# Substitutions in a minibinder against LolB

The target is the outer-membrane lipoprotein LolB from Colwelliaceae.

Target sequence: MSNSRLKFPQPSKNIFITAIMLFLTACTTPLPQQPVVEQLLQDKNERAAQLAQLTSWTIKGKIAFIEGDDKQSANLYWQQDNNTLQLKLTSFLGVNVLTLSSANEQHVLTANGKTYTDDNLEDLLNQVSAIRLPVKALSYWLKGLKAQTEDVVLYSQTTQLPETLNAWVNHTYWHIDYQQYNLVNNYRLANKISIKHRDLTIKIAIHHWDID

Starting binder sequence: MILEKFIEEHPELEESFDAFKMPLENKYFPKGKDAIIEFLNRMADEAEDSESEEFRKSMRETRRLLLEAVEKQ

This is the structural model for those sequences.
């Protein structure tokens, strides 16, 4: 089994003339940033402690739910601030918007033009979908953190970054894969996350982490 | 599959390894004996960082029993 590698081509071997002629292109349009492995290396315990203090963050991206032959995707907006969250799923055309707001143990879900409330966040989500998404645990898993002491993270031997997280929520198994790490304000965060549970696969492509 | 035999012989461990009851043909489970052994060894190694003594003991015992069952084949 091979570890995932950041695919960043090494700069071409420098022939004296080639290096000189390429200065103009390097100065105007830098290649998309792919941090080298050395910049991503961080002690796993230090990283976990650092990210445990990160309680306010926003992500924007895309999410897909895949179950058997059924695939649904949406634009994802997730804003977390300590115990409060706002989650919004929108289609490409804005149809079937789902909005979840949770603050001070008040949970409000709007989907399909209807508004639902419940004392239990996961029960609320179950009212509109058969997917019992563990949103509280997911807020930790998005950062590559354990949500419970029995979560098990497997780390890259090269970077010490989480490669997978294995969790048991309500006695059911969840498997998370992490890829495409980047530096965001000195945090090492994955931009590609795959979550598997039974026949369900959830793929999250994070386009932007907004961290104050 | 080896995991199915292990669970049949050690049903008391089933809840600790509920994930290993999922279809072994599933993409996220390793395919083959050596890959399963490697996965469980890594899981048990990382479980040593858990603050739960009960969980640590469970993972050690599950790994020992699975490796014994796998080596008998």
């Amino acid at each position: 089994m091979s570890n995932s590698r950041l695919k960043f081509p090494q700069p071409s071997k420098n022939i004296f003339i080639t290096a000189i002629m390429l200065f103009l292109t390097a100065c105007t349009t830098p290649l998309p940033q792919q941090p080298v492995v050395e910049q991503l290396l961080q002690d796993k315990n230090e990283r976990a402690a650092q990210l445990a203090q990160l309680t306010s963050w926003t992500i924007k991206g895309k999410i897909a739910f895949i179950e058997g032959d059924d695939k649904q995707s949406a634009n994802l907006y997730w804003q977390q601030d300590n115990n409060t969250l706002q989650l919004k799923l929108t289609s490409f055309l804005g149809v079937n918007v789902l909005t979840l707001s949770s603050a001070n143990e008040q949970h409000v879900l709007t989907a399909n033009g209807k508004t639902y409330t419940d004392d239990n966040l996961e029960d609320l989500l179950n009212q509109v979908s058969a997917i019992r998404l563990p949103v509280k645990a997911l807020s930790y898993w998005l950062k590559g953190l354990k949500a419970q002491t029995e979560d098990v993270v497997l780390y890259s031997q090269t970077t010490q970054l989480p490669e997978t997280l294995n969790a048991w929520v309500n006695h059911t198994y969840w498997h998370i894969d992490y890829q495409q790490y980047n530096l965001v304000n000195n945090y090492r965060l994955a931009n590609k996350i795959s979550i598997k549970h039974r026949d369900l696969t959830i793929k999250i492509a994070i386009h932007h982490w907004d961290i104050d | 599959m080896i995991l199915e035999k292990f669970i049949e012989e050690h049903p008391e461990l089933e809840e600790s390894f509920d994930a290993f009851k999922m279809p072994l043909e599933n993409k996220y489970f390793p395919k083959g004996k050596d890959a399963i052994i490697e996965f469980l060894n890594r899981m048990a190694d990382e479980a040593e960082d858990s603050e739960s003594e009960e969980f640590r003991k469970s993972m050690r015992e599950t790994r020992r029993l699975l490796l014994e069952a796998v080596e008998k084949q």

However plausible they look, the structures and binding effects described here are computed predictions, not measurements.

## Trial 1: S16D/D49A

With S16D/D49A, predicted affinity falls sharply from that of the starting design, which remains the parent. Binder S16, in helix 2, has no stable target contact, while D49, in helix 3, forms a salt bridge with target K44. Alanine cannot keep that bridge, but the variant cannot be placed reliably on the target, and either substitution could be responsible.

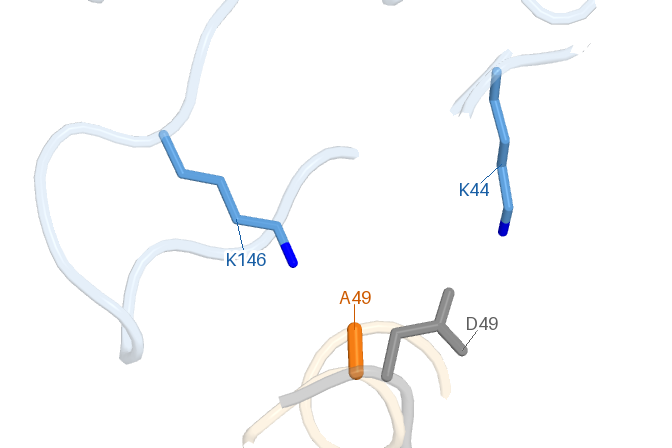
D49A laid onto the parent's pose near target K44 and K146, with the old side chain gray, the new one orange and target residues blue. Dashes in these pictures mark polar contacts in a single prediction; a bond that most other predictions lack is treated as absent in the text.

## Trial 2: E46V

E46V causes a large fall in predicted affinity and is dropped. Binder E46, in helix 3, forms a salt bridge with target K44 and lies against L154 and Y155. The variant has no dependable pose, but short, uncharged valine probably lacks both the reach and the charge this site needs.

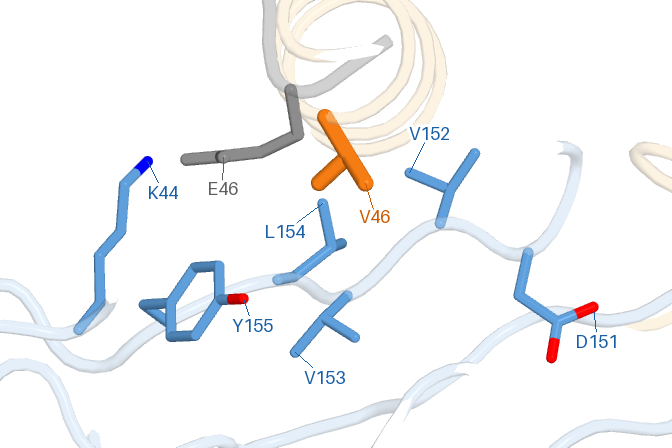
E46V laid onto the parent's pose, with target residues including K44, L154 and Y155.

## Trial 3: D18S/A19Y

Predicted affinity rises sharply with D18S/A19Y, which becomes the parent. In binder helix 2, D18 has no lasting contact and A19 only grazes target W168 and Y173. The new S18 rests against both rings. Y19 hydrogen-bonds to the backbone of target E150 and W168 and packs against V152, N166, A167 and W168.

The pose also shifts: binder E15 meets target W168, binder S50 and E51 gain hydrogen bonds to target T149, and binder R42 loses its packing against target L154. Tyrosine's large ring and polar tip plausibly anchor helix 2, though removing the aspartate may also help.

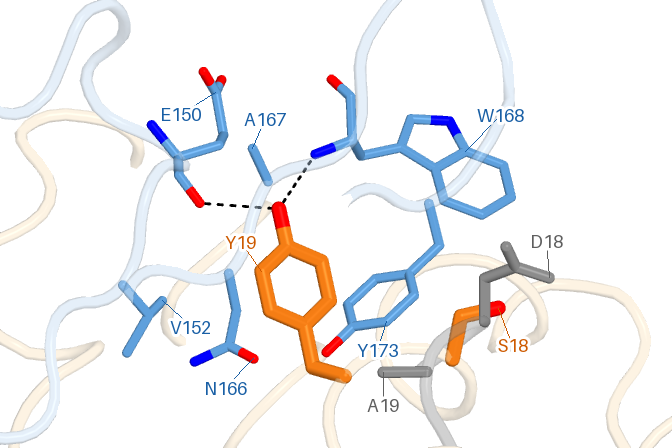
D18S/A19Y, with the old binder laid onto the new pose, near target E150, V152, N166, A167, W168 and Y173.

## Trial 4: S52N

S52N raises predicted affinity and is carried forward. In the binder's loop, S52 only brushes target T149 and E150, whereas N52 packs against E150 and hydrogen-bonds to it. The longer side chain probably brings a hydrogen-bond donor within reach of this acidic residue.

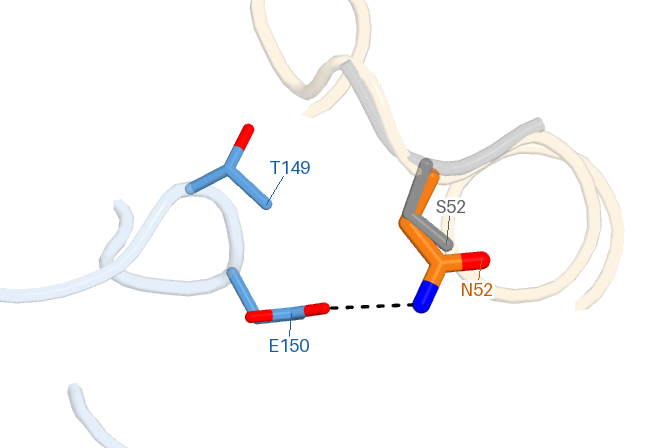
S52N beside target T149 and E150.

## Trial 5: S50L/N52D

S50L/N52D lowers predicted affinity steeply, so the parent stays. Binder S50 hydrogen-bonds to target T149, including its backbone, and binder N52 to target E150. No trustworthy pose emerges for the variant. Leucine lacks serine's hydroxyl and aspartate may repel E150, so both could contribute.

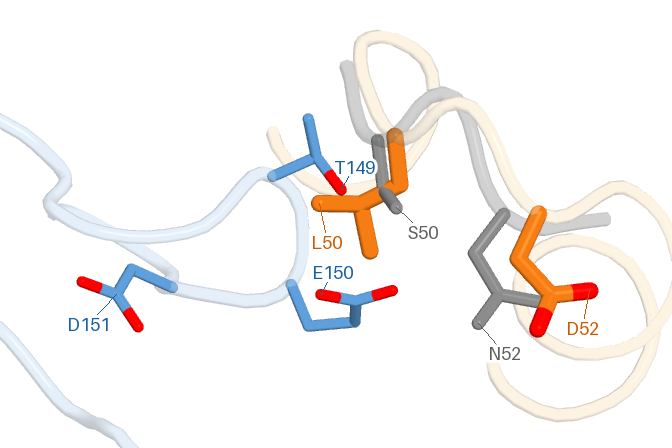
S50L/N52D near target T149, E150 and D151.

## Trial 6: N26E

Predicted affinity rises with N26E, and the substitution is kept. Binder N26, in helix 2, has no consistent partner, but E26 forms a salt bridge with target K196. Glutamate's added length and negative charge appear to suit that lysine.

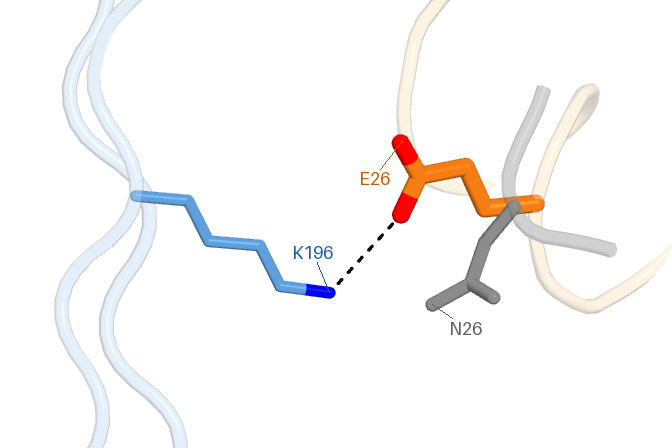
N26E beside target K196.

## Trial 7: M22Y/D49Q

M22Y/D49Q leaves predicted affinity about the same and is not kept. At binder position 22, in helix 2, methionine and tyrosine both pack against target Y173, H175 and K196, suggesting that either bulky side chain serves. In this parent, binder D49 only skims target K44, K146 and T149, and Q49 skims the last two, so there seems little to lose there.

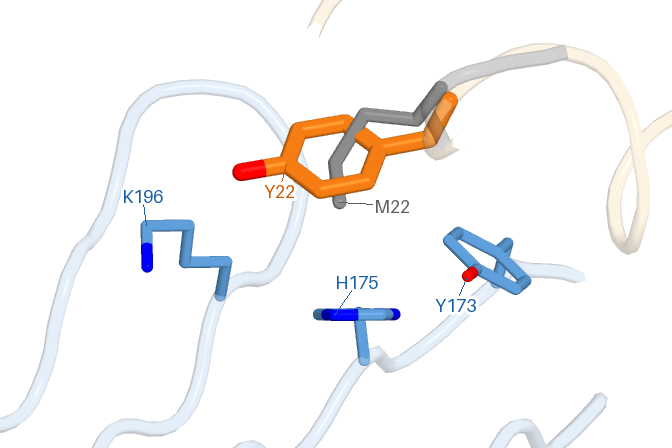
M22Y with target Y173, H175 and K196.

## Trial 8: S50I/N52D

Predicted affinity falls far below the parent's with S50I/N52D, and the pair is discarded. Binder I50 lies against target T149 and E150 but lacks serine's hydrogen bonds, and the backbone of binder E51 loses its bond to T149. Binder D52 puts a negative charge close to target E150 in place of a hydrogen bond. Lost bonds and repulsion probably both matter, though their shares are unknown.

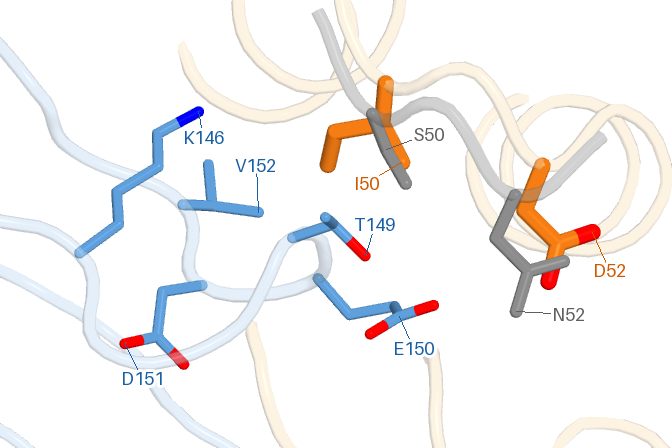
S50I/N52D with target residues including T149 and E150.

## Trial 9: S18W

With S18W, predicted affinity holds roughly level, and the parent is retained. Tryptophan touches target W168 and Y173 just as serine does, while binder E14 loses the contact it makes with W168 in the parent. The larger ring seems to bring no net benefit.

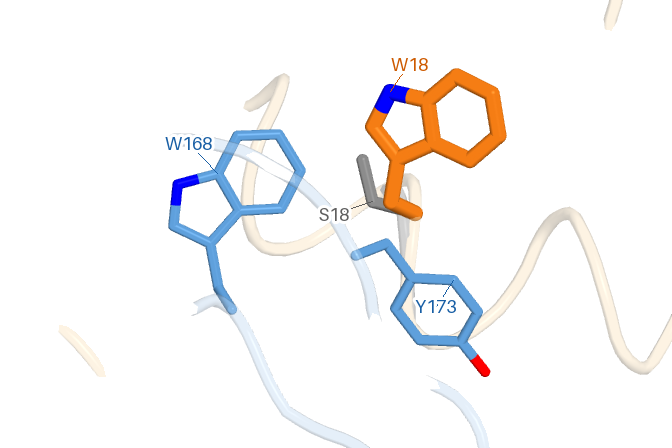
S18W beside target W168 and Y173.

## Trial 10: S18M

S18M makes little difference to predicted affinity, so serine stays. Methionine also lies against target W168 and Y173. Binder E15 gains a hydrogen bond to W168 as binder E14 loses contact with it. Position 18 appears to accept uncharged side chains of very different sizes.

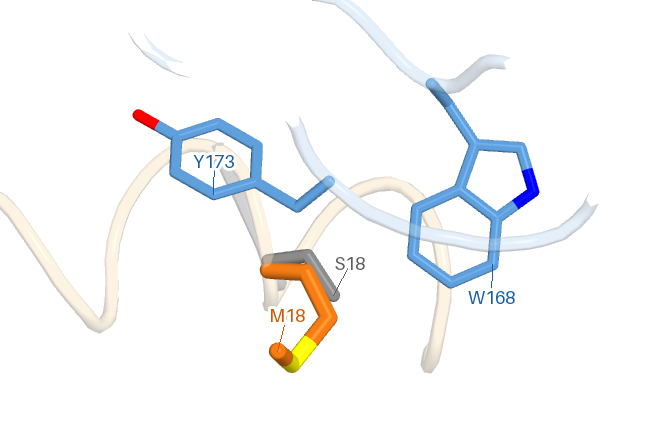
S18M beside target W168 and Y173.

## Trial 11: Y19L/M22D

Y19L/M22D lowers predicted affinity and is set aside. Binder L19 packs against target N166, A167, W168 and Y173, but gives up V152 and tyrosine's hydrogen bonds to the target backbone. Binder D22 keeps target Y173 and loses H175 and K196. Binder S18 also parts from target Y173, and binder E46 from target L154. The missing hydroxyl, the reduced packing or both could explain the fall.

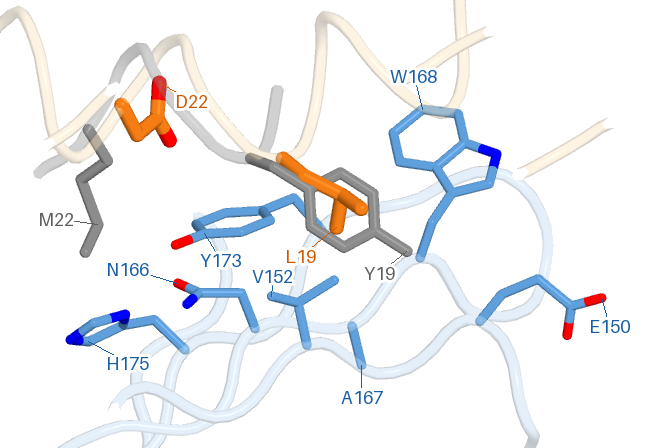
Y19L/M22D among target E150, V152, N166, A167, W168, Y173 and H175.

## Trial 12: E15F/M43V

Predicted affinity falls with E15F/M43V, leaving the parent in place. In binder helix 2, F15 contacts target W168 as E15 does. In helix 3, M43 spans target V152, L154 and N166, whereas V43 reaches only L154. Binder E14 and E46 also lose their packing against target W168 and L154, respectively. Valine's shorter reach is a plausible cause, although it is not tested alone.

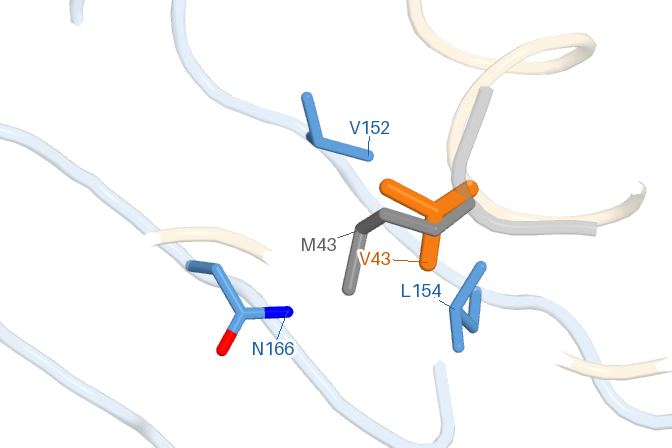
M43V with target V152, L154 and N166.

## Trial 13: E26D

E26D brings predicted affinity down, so glutamate is retained. Binder D26 still forms the salt bridge with target K196, while binder R42 loses packing against target L154, a contact this parent has regained. The shorter side chain may constrain how the binder sits, but the contacts do not settle the cause.

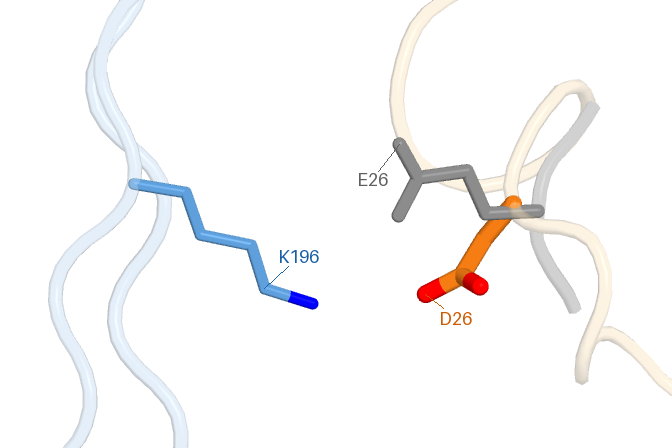
E26D beside target K196.

## Trial 14: E51A/F55Y

A steep fall in predicted affinity follows E51A/F55Y, which is dropped. In the binder's loop, A51 lacks the backbone hydrogen bond that E51 makes to target T149. In helix 4, F55 lies against target E150 and V152; Y55 keeps E150 and hydrogen-bonds to its backbone, but loses V152.

Binder Y19 and S50 lose their bonds to the backbone of target E150 and T149, respectively. Binder E14 leaves target W168, while binder P23 gains contact with target H175. The new hydroxyl may compete with Y19, or alanine may alter the loop's shape.

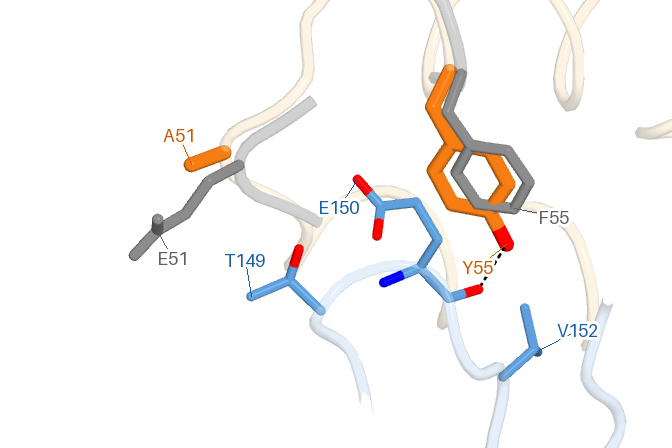
E51A/F55Y near target T149, E150 and V152.

## Trial 15: P23L

With P23L, predicted affinity falls sharply, and proline stays. Binder P23, in helix 2, only lightly touches target N166, Y173 and H175, and L23 makes no stable contact. The pose shifts, and binder E14, E15 and S18 all lose target W168. Proline's compactness or its effect on helix shape may help seat these residues.

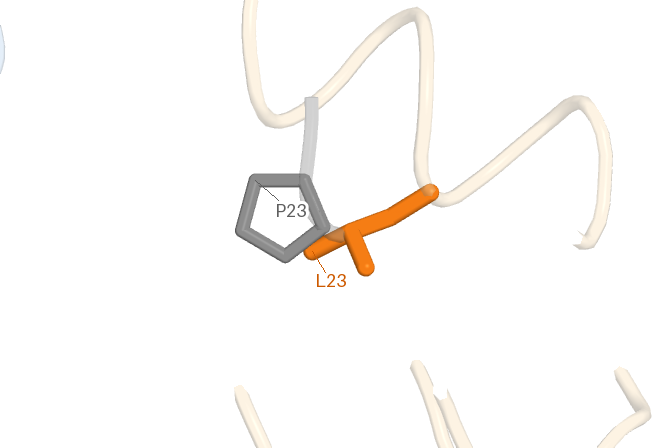
P23L, with the old binder laid onto the new pose.

## The design with D18S/A19Y/N26E/S52N

The best design of the series carries D18S/A19Y/N26E/S52N. Its predicted affinity is far above the starting binder's, and its interface is modelled with confidence.

Final binder sequence: MILEKFIEEHPELEESFSYFKMPLEEKYFPKGKDAIIEFLNRMADEAEDSENEEFRKSMRETRRLLLEAVEKQ

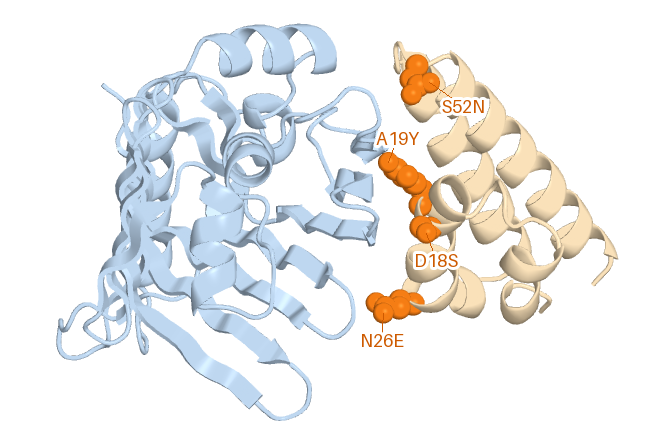
The final complex, with the target pale blue, the binder pale orange and side chains that differ from the start as orange spheres.

## What this target wants from a binder

In binder helix 2, the predictions favor tyrosine at 19, which combines packing around target W168 with hydrogen bonds to the target backbone. They also favor a bulky residue at 22, proline at 23 and glutamate at 26 to pair with target K196. Binder position 18 tolerates serine, methionine or tryptophan.

In helices 3 and 4, the favored design pairs E46 with target K44 and covers target V152 and L154 with the nonpolar binder residues F39, M43 and F55. Binder R42 pairs with target E163 and binder E38 hydrogen-bonds to target Q157, though E38, F39 and R42 are never varied. In the loop, neutral polar S50 and N52 suit target T149 and E150.

The predictions disfavor valine at binder position 46, aspartate at 26 and leucine at 23. Paired substitutions also argue against a hydrophobic residue at 50 with an acid at 52, and against S16D/D49A, Y19L/M22D, E15F/M43V and E51A/F55Y, without showing which member of each pair does the harm.